Researcher: How does a small helical binder grip a surface where greasy side chains lie among charges and exposed backbone? That is the problem at this site on a Nif11 domain-containing protein from the Terrabacteria group.

The target sequence is: MATVEELVKQYETDKDLQNEIAKILADGKVSAMEFISFCKKHDVAISLDELPKYLEQAKALGFNIK

The starting 90-residue minibinder is: SSFAALFKGLSPSEAANLVVAILAAYYYGGVIKTEEEARRLKEELLRILREHIRRMVGDPEEAEKAIEEAEEDVEEDFEELLEEIRKANS

Modelled complex:
Amino acid sequence: MATVEELVKQYETDKDLQNEIAKILADGKVSAMEFISFCKKHDVAISLDELPKYLEQAKALGFNIK
Amino acid sequence: SSFAALFKGLSPSEAANLVVAILAAYYYGGVIKTEEEARRLKEELLRILREHIRRMVGDPEEAEKAIEEAEEDVEEDFEELLEEIRKANS
């Protein structure tokens, strides 16, 4: 079970993850829904208490959520 | 409600994003499965969102404008969630 913090660290060096995120961003639309779907795909346990923190951390992955 | 505490300190746009994130978390977590369940949760979260924005913004006219914009953003993303639910139930 991963965390968003772990994905942010992985993103710094993992070219496959960088490319995956670049494809998502290429469509120009990134919603909070798309970010949560991405987290689920990467096996991130989403608790309600973590959601505000996770949305803020999304910026480190390049997600410009509205 | 337990949701209200999550909104503390958030701007109107951040609060709108949190509403969508909660809906998505409940759907992808299997807590809600139908359009009716999703709409009910959305309505509850929108009530909390409106109360939060009124508290944050202060000026009533500006608060109502911010609410309208935030709800429009939520509804756009919610339609995307409804499409996912429909595909899963087809």
């Amino acid at each position: 079970m991963a965390t968003v913090e772990e994905l942010v660290k992985q993103y710094e060096t993992d070219k496959d993850l960088q490319n995956e995120i670049a494809k998502i961003l290429a469509d120009g639309k990134v919603s909070a829904m798309e970010f949560i779907s991405f987290c689920k795909k990467h096996d991130v346990a989403i608790s309600l208490d973590e959601l505000p923190k996770y949305l803020e951390q999304a910026k480190a992955l390049g997600f410009n959520i509205k | 409600s337990s949701f209200a505490a999550l909104f503390k300190g958030l701007s109107p746009s951040e609060a709108a994003n949190l509403v969508v994130a909660i809906l998505a978390a409940y759907y992808y977590g299997g807590v809600i499965k139908t359009e009716e369940e999703a709409r009910r949760l959305k309505e509850e979260l929108l009530r909390i969102l409106r109360e939060h924005i009124r508290r944050m913004v202060g000026d009533p006219e500006e608060a109502e404008k911010a609410i309208e914009e935030a709800e429009e953003d939520v509804e756009e993303d919610f339609e995307e969630l409804l499409e996912e639910i429909r595909k899963a139930n087809s």

Modeller: The structures are computed, and so is every verdict on binding drawn from them; nothing is measured. The binder's second helix lies across the target's Met33, Ile36, Leu48, Leu51, Pro52 and Leu55, with the first and fourth helices alongside. Edited residues are always the binder's, and the partners they touch are the target's.

Researcher: The first design changes Asp73 to Glu and Leu81 to Val. Asp73 grazes Lys66, and Leu81 rests on Met33. What happens?

Modeller: Predicted affinity decreases sharply. Both new residues keep the same partners, so the contacts explain little. Valine's shorter reach and weaker preference for helices may contribute.

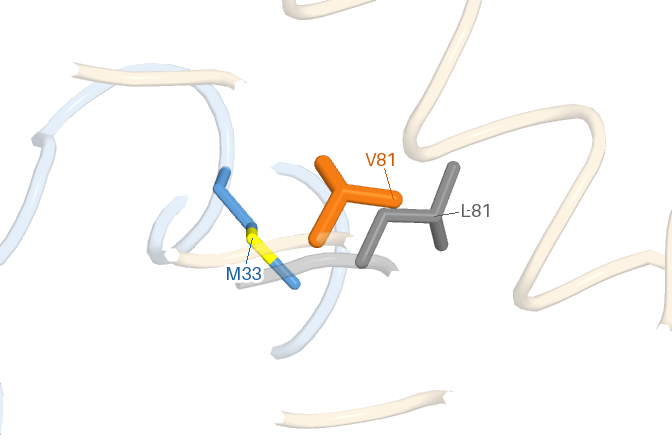
Leu81 to Val beside target Met33, with the old side chain gray, the new one orange and target residues blue. These views use one predicted model apiece and draw its polar contacts as dashes; the discussion ignores those that don't recur across predictions.

Researcher: What about Tyr28 to Phe with Asp77 to Trp? Tyr28 lies against Ser37 and Lys40, with a backbone hydrogen bond to the latter, and Asp77 forms a salt bridge with Lys66.

Modeller: That gives a large predicted loss. Phe28 keeps the backbone bond but now packs against Met33 and Ser37, while Trp77 meets Ser31 and cannot make the salt bridge. Removing either the hydroxyl or the charge could be costly.

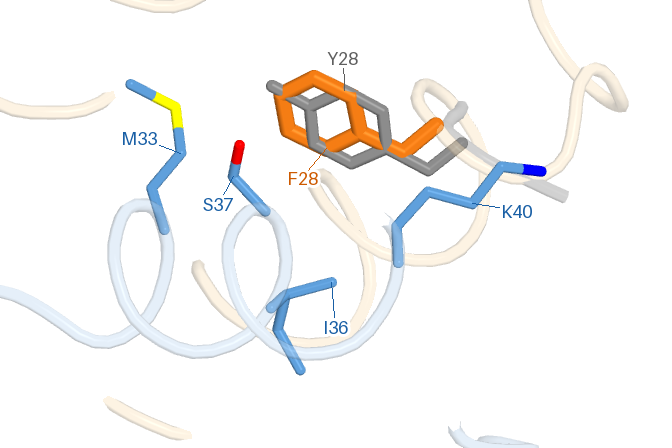
Tyr28 to Phe near target Met33, Ile36, Ser37 and Lys40.

Researcher: Neither Ala16 nor Val31 has a steady partner. Suppose we change Ala16 to Lys and Val31 to Glu.

Modeller: Predicted binding is stronger, and this becomes the running best. Lys16 hydrogen-bonds to the backbone of Lys66, Glu31 stays out of contact, and the binder's Tyr28 loses its bond to Lys40. A long amine-tipped side chain reaching the target's chain end is a plausible cause, though the edits are not separated.

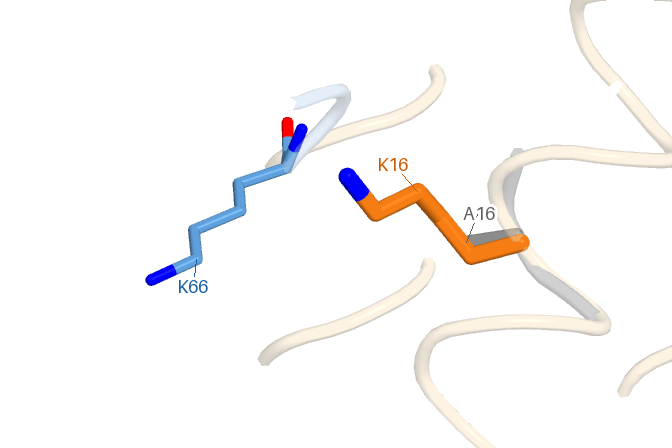
Ala16 to Lys beside target Lys66.

Researcher: On that background, what of Ala38 to Leu and Arg50 to Lys, both in the third helix and clear of the target?

Modeller: The predicted effect is negative. Neither gains a partner, yet the binder's Glu80 moves away from Met33 and Glu34. A shift in the binder's own packing is possible, but the cause is unclear.

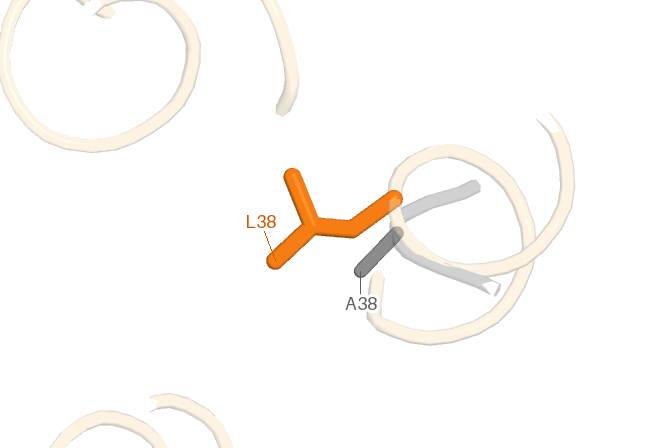
Ala38 to Leu, with no target residue close enough to draw.

Researcher: Next come Phe3 to Tyr, Leu18 to Tyr, Glu80 to Leu and Glu84 to Phe. Phe3 touches Leu48, and Leu18 covers Leu51, Pro52 and Leu55. Glu80 lies on Met33 near the like-charged Glu34, and Glu84 starts out on Met33 too.

Modeller: This scores far below the running best in predicted binding. Tyr3 loses Leu48 and Tyr18 retains only Pro52. Leu80 and Phe84 both meet Met33, and Phe84 adds Ser37, but that apparently cannot offset the loss. A rigid ring may fit poorly where Leu18 sits.

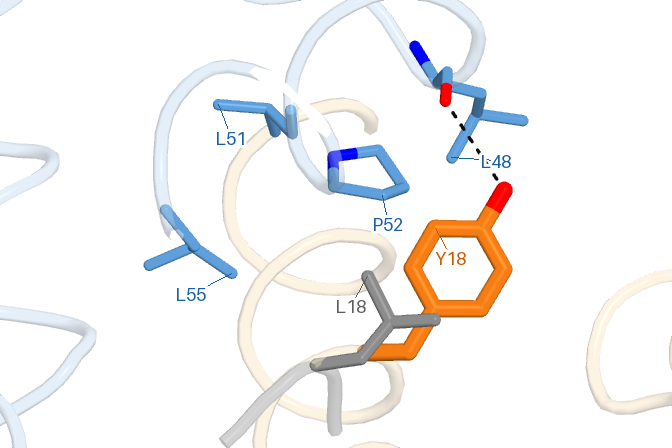
Leu18 to Tyr near target Leu48, Leu51, Pro52 and Leu55.

Researcher: And Phe3 to Leu, at the Leu48 contact, with Lys8 to Pro, in a loop that touches nothing?

Modeller: Predicted affinity is essentially unchanged, and the running best stays. Leu3 only brushes Leu48 and Pro8 has no partner, suggesting that the ring at position 3 is dispensable.

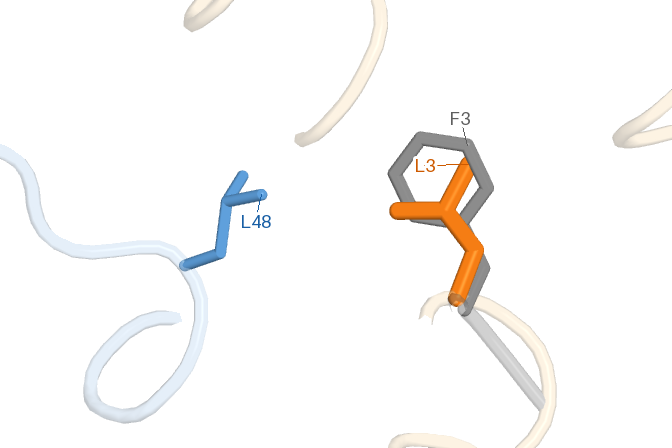
Phe3 to Leu beside target Leu48.

Researcher: Ala21 nestles against Ile36, Leu51 and Leu55. How does Ala21 to Ile fare, together with Glu80 to Gln by Met33 and Glu34?

Modeller: Predicted binding is much weaker, and no reliable arrangement of the complex emerges, so new contacts cannot be read. I suspect isoleucine is too bulky where the helix lies so close to the target.

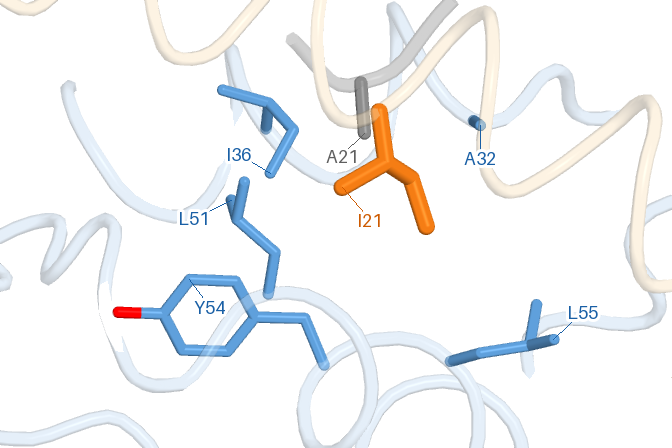
Ala21 to Ile near target Ala32, Ile36, Leu51, Tyr54 and Leu55.

Researcher: Consider Leu18 to Val and Asp77 to Gly. Leu18 has its three nonpolar partners, while Asp77 now only skims Ser31 and Met33.

Modeller: Predicted affinity decreases. Val18 reaches Pro52 alone, Gly77 touches nothing, and the binder's Phe3 leaves Leu48. Valine is probably too short to span the patch, and glycine may loosen the fourth helix.

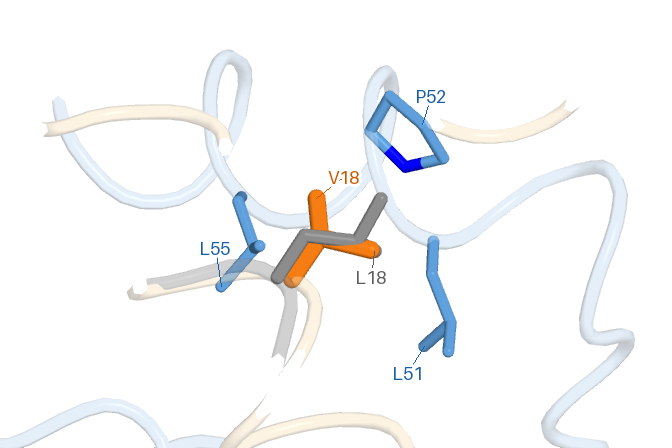
Leu18 to Val near target Leu51, Pro52 and Leu55.

Researcher: What about Lys16 to Gln, Leu18 to Met, Tyr28 to Leu and Leu81 to Ser? The old residues meet the Lys66 backbone, the patch around Pro52, Ser37 with Lys40, and Met33, respectively.

Modeller: The predicted effect is strongly negative. Gln16 loses the hydrogen bond. Met18 keeps leucine's partners, Leu28 meets Ile36 and Ser37 with a backbone bond to Lys40, and Ser81 stays by Met33. The binder's Ala21 also loses Ile36. The missing bond and reduced nonpolar cover could both matter.

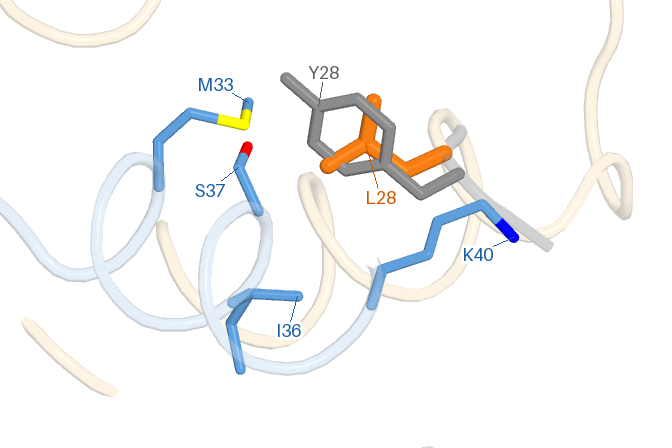
Tyr28 to Leu near target Met33, Ile36, Ser37 and Lys40.

Researcher: Take Glu14 to Lys, Ala21 to Trp, Ala24 to Asn and Ala25 to Ile. Glu14 is near the like-charged Glu56. Ala21 faces Ile36, Leu51 and Leu55, Ala24 meets Met33 and Ile36, and Ala25 lightly touches Ile36, Ile46 and Leu51.

Modeller: There is a steep predicted loss, with the binder's placement left uncertain. Enlarging three inward-facing alanines likely holds the helix off the target, masking any benefit from the charge reversal.

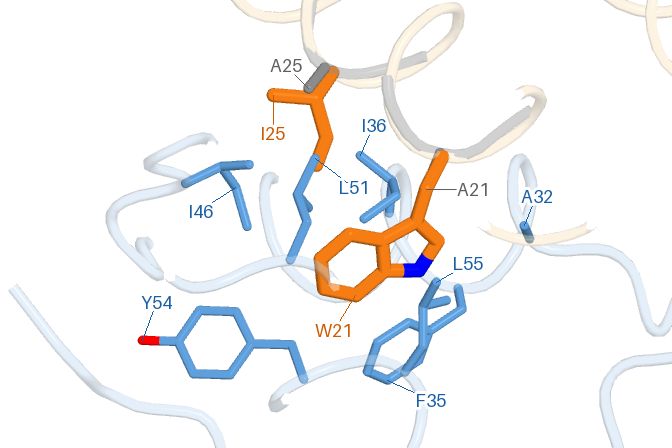
Ala21 to Trp and Ala25 to Ile, laid onto the earlier design's pose, near target Ile36, Ile46, Leu51 and Leu55.

Researcher: Lys16 bonds to the Lys66 backbone, and Glu80 lies between Met33 and Glu34. What follows from Lys16 to Met and Glu80 to Ile?

Modeller: Predicted affinity falls a long way. Met16 merely grazes Lys66, Ile80 keeps Met33, and the binder's Leu18 loses Leu55. Methionine has length but no hydrogen-bond donor in its side chain, which supports a role for the amine without isolating it.

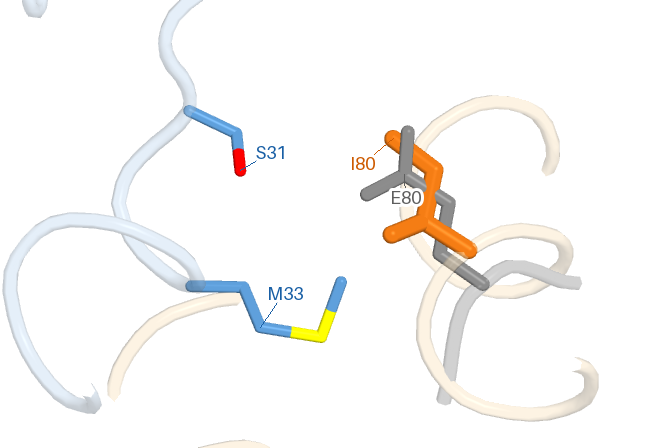
Glu80 to Ile near target Ser31 and Met33.

Researcher: Now Tyr26 to Arg, Tyr28 to Leu, Glu80 to Leu and Leu81 to Gln. Tyr26 leans on Leu48, Tyr28 on Ser37 and Lys40, and the other two on Met33.

Modeller: Much weaker binding is predicted. Arg26, Leu80 and Gln81 keep those packing partners, but Leu28 trades both of its own for Met33. Putting polar groups against Leu48 and Met33 may also bury them unfavorably.

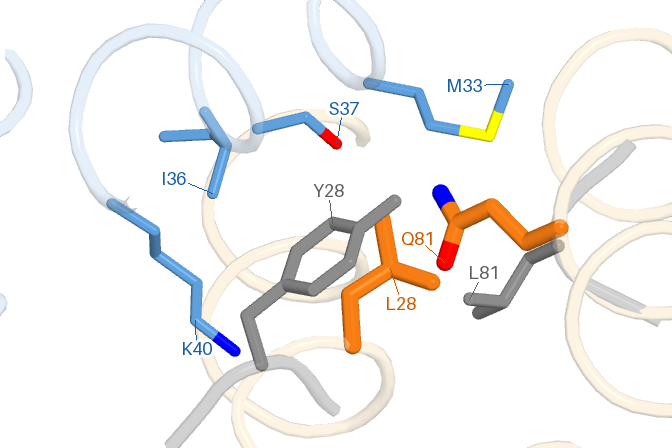
Tyr28 to Leu and Leu81 to Gln near target Met33, Ile36, Ser37 and Lys40.

Researcher: How about Asn17 to Lys, Leu18 to Phe, Ala25 to Phe and Leu81 to Phe? Asn17 touches Ile65, Leu18 spans its patch, Ala25 skims Ile36, Ile46 and Leu51, and Leu81 covers Met33.

Modeller: In predicted affinity it scores well below the running best, by a large margin. Lys17 bonds to the Ile65 backbone, Phe25 reaches Ile46, Ser47 and Leu48, and Phe81 keeps Met33. However, Phe18 loses Leu55, and the binder's Phe3, Ala21 and Glu80 each lose a partner. The rings may make local contacts while prying the wider interface apart.

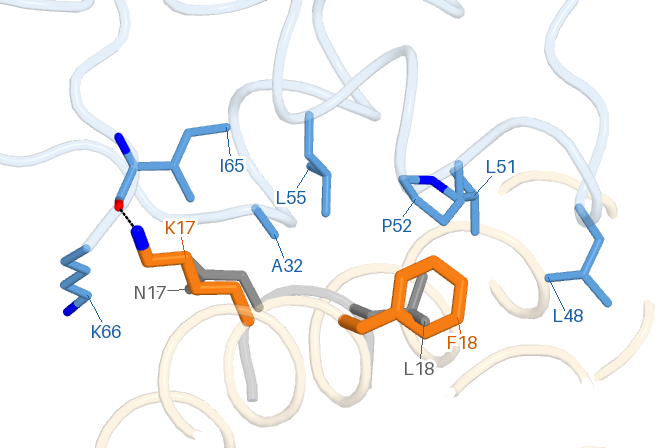
Asn17 to Lys and Leu18 to Phe near target Leu51, Pro52, Leu55, Ile65 and Lys66.

Researcher: What if Leu18 to Met, on that same patch, accompanies Tyr28 to Ser, by Ser37 and Lys40?

Modeller: The predicted loss is large. Met18 again keeps all three partners, Ser28 retains only Lys40, and the binder's Ala21 loses Ile36. Removing the ring's broad surface is a likely cost, although methionine may also seat the helix differently.

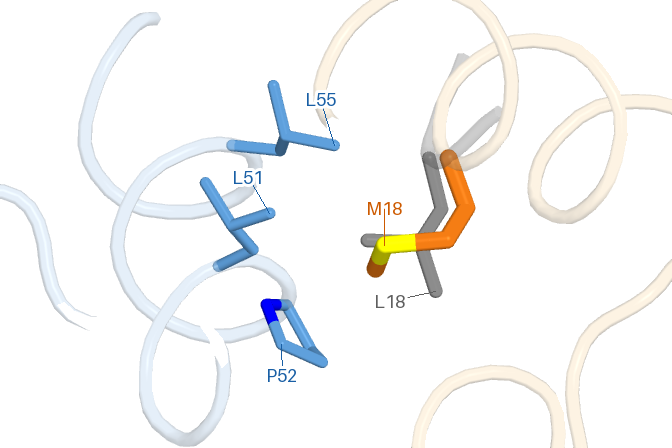
Leu18 to Met near target Leu51, Pro52 and Leu55.

Researcher: Phe3 to Leu and Lys8 to Pro return, joined by Gly29 to Arg and Arg47 to Glu. Of the old residues, only Phe3 has a partner, Leu48.

Modeller: Predicted affinity increases, and all four edits enter the running best. Arg29 lies against Ile46 and hydrogen-bonds to its backbone. The binder's Tyr28 gains a bond to Ser37, while its Ala21 loses Leu51 and its Ile22 loses Leu48. Leu3 and Pro8 were neutral together earlier, and Glu47 touches nothing, so Arg29 is the likeliest contributor, though an indirect effect of Glu47 remains possible.

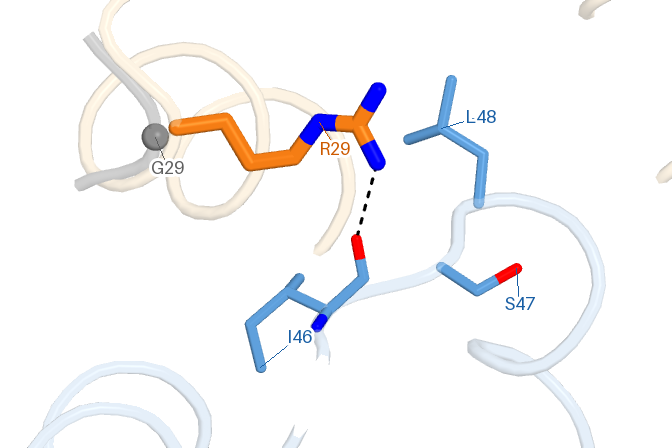
Gly29 to Arg near target Ile46, Ser47 and Leu48.

Researcher: From there, consider Tyr26 to Ala, Thr34 to Ser, Pro60 to Glu and Leu81 to Phe. Tyr26 covers Leu48 and Leu81 covers Met33; the others have no partners.

Modeller: Predicted binding is weaker. Ala26 no longer reaches Leu48, Phe81 stays on Met33, and Ser34 and Glu60 remain clear of the target. Uncovering Leu48 may account for part of the decline.

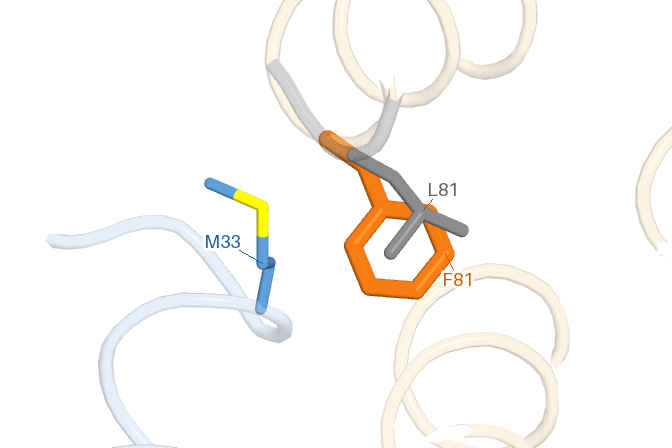
Leu81 to Phe beside target Met33.

Researcher: And Leu3 to Tyr, Leu18 to Ile, Ala21 to Val and Tyr26 to His? Leu3 brushes Leu48 and Tyr26 rests on it, Leu18 has its usual trio, and Ala21 meets Ile36 and Leu55.

Modeller: A heavy predicted loss follows. Val21 adds Ala32 and Leu51, and His26 keeps Leu48, but Ile18 loses Leu51 and Tyr3 touches nothing. The binder's Leu6 leaves Leu48, and its Tyr28 loses the Ser37 bond. Even valine may be large enough to displace the helix.

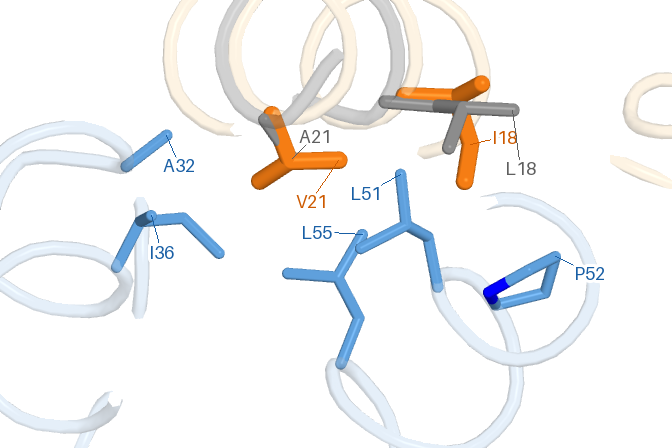
Ala21 to Val and Leu18 to Ile near target Ala32, Ile36, Leu51, Pro52 and Leu55.

Researcher: The binder's Lys65 has no partner, and its Leu81 sits on Met33. What do Lys65 to Glu and Leu81 to Phe do?

Modeller: The design scores below the running best in predicted binding. Glu65 is out of contact and Phe81 keeps Met33, so the contacts offer no explanation. Phe81 recurs in designs that decline, but always with other edits.

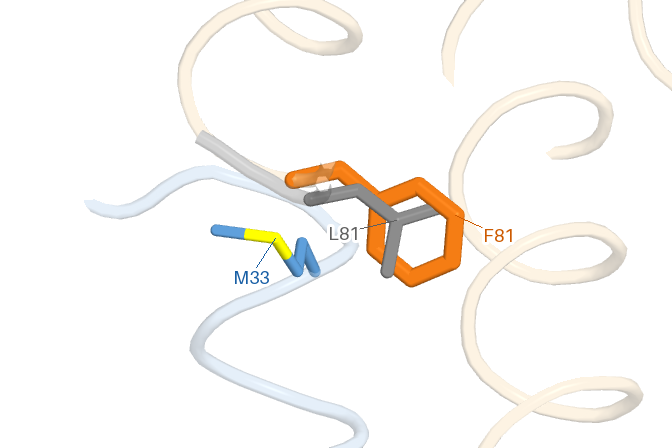
Leu81 to Phe next to target Met33.

Researcher: What about Leu3 to Tyr, at the edge of Leu48, with Ala21 to Lys, against Ile36 and Leu55?

Modeller: Predicted affinity decreases greatly, and the complex has no dependable pose. Lysine would put both bulk and charge into a tight nonpolar spot, consistent with the other enlargements at position 21.

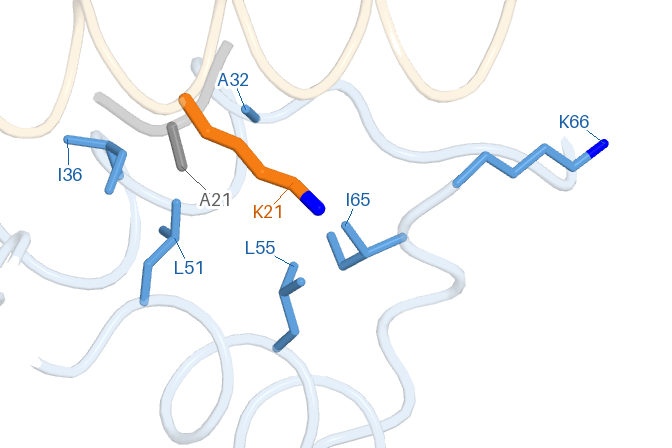
Ala21 to Lys near target Ala32, Ile36, Leu51, Leu55, Ile65 and Lys66.

Researcher: Which design is best overall?

Modeller: The one carrying Phe3 to Leu, Lys8 to Pro, Ala16 to Lys, Gly29 to Arg, Val31 to Glu and Arg47 to Glu. Its modelled interface is confident, and its predicted binding is far stronger than the start's.

Its sequence is: SSLAALFPGLSPSEAKNLVVAILAAYYYRGEIKTEEEARRLKEELLEILREHIRRMVGDPEEAEKAIEEAEEDVEEDFEELLEEIRKANS

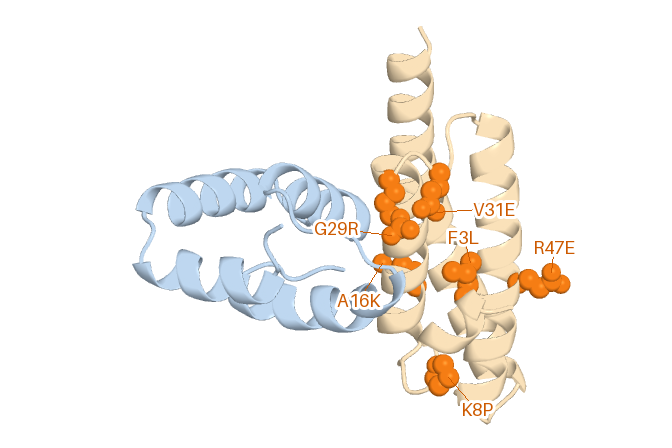
The whole final complex, with the target pale blue, the binder pale orange and side chains that differ from the start as orange spheres.

Researcher: So what does this target want from a binder?

Modeller: The predictions favor a close-fitting helix with small residues at its center: Ala21 against target Ile36 and Leu55, with Ala24 and Ala25 nearby. Around them, they favor Leu18 on target Leu51, Pro52 and Leu55, Leu6 and Tyr26 on Leu48, Tyr28 on Ser37 and Lys40, and Val20 and Leu81 on Met33. At the rim, long hydrogen-bond donors reach exposed target backbone, Lys16 to Lys66 and Arg29 to Ile46.

They disfavor enlarging the central alanines, replacing Leu18, Tyr28 or Leu81, and removing the Lys16 amine. Designs that remove Glu80's charge fare poorly too, despite the nearby target Glu34. Because the edits come in groups, these preferences are inferences from recurring patterns.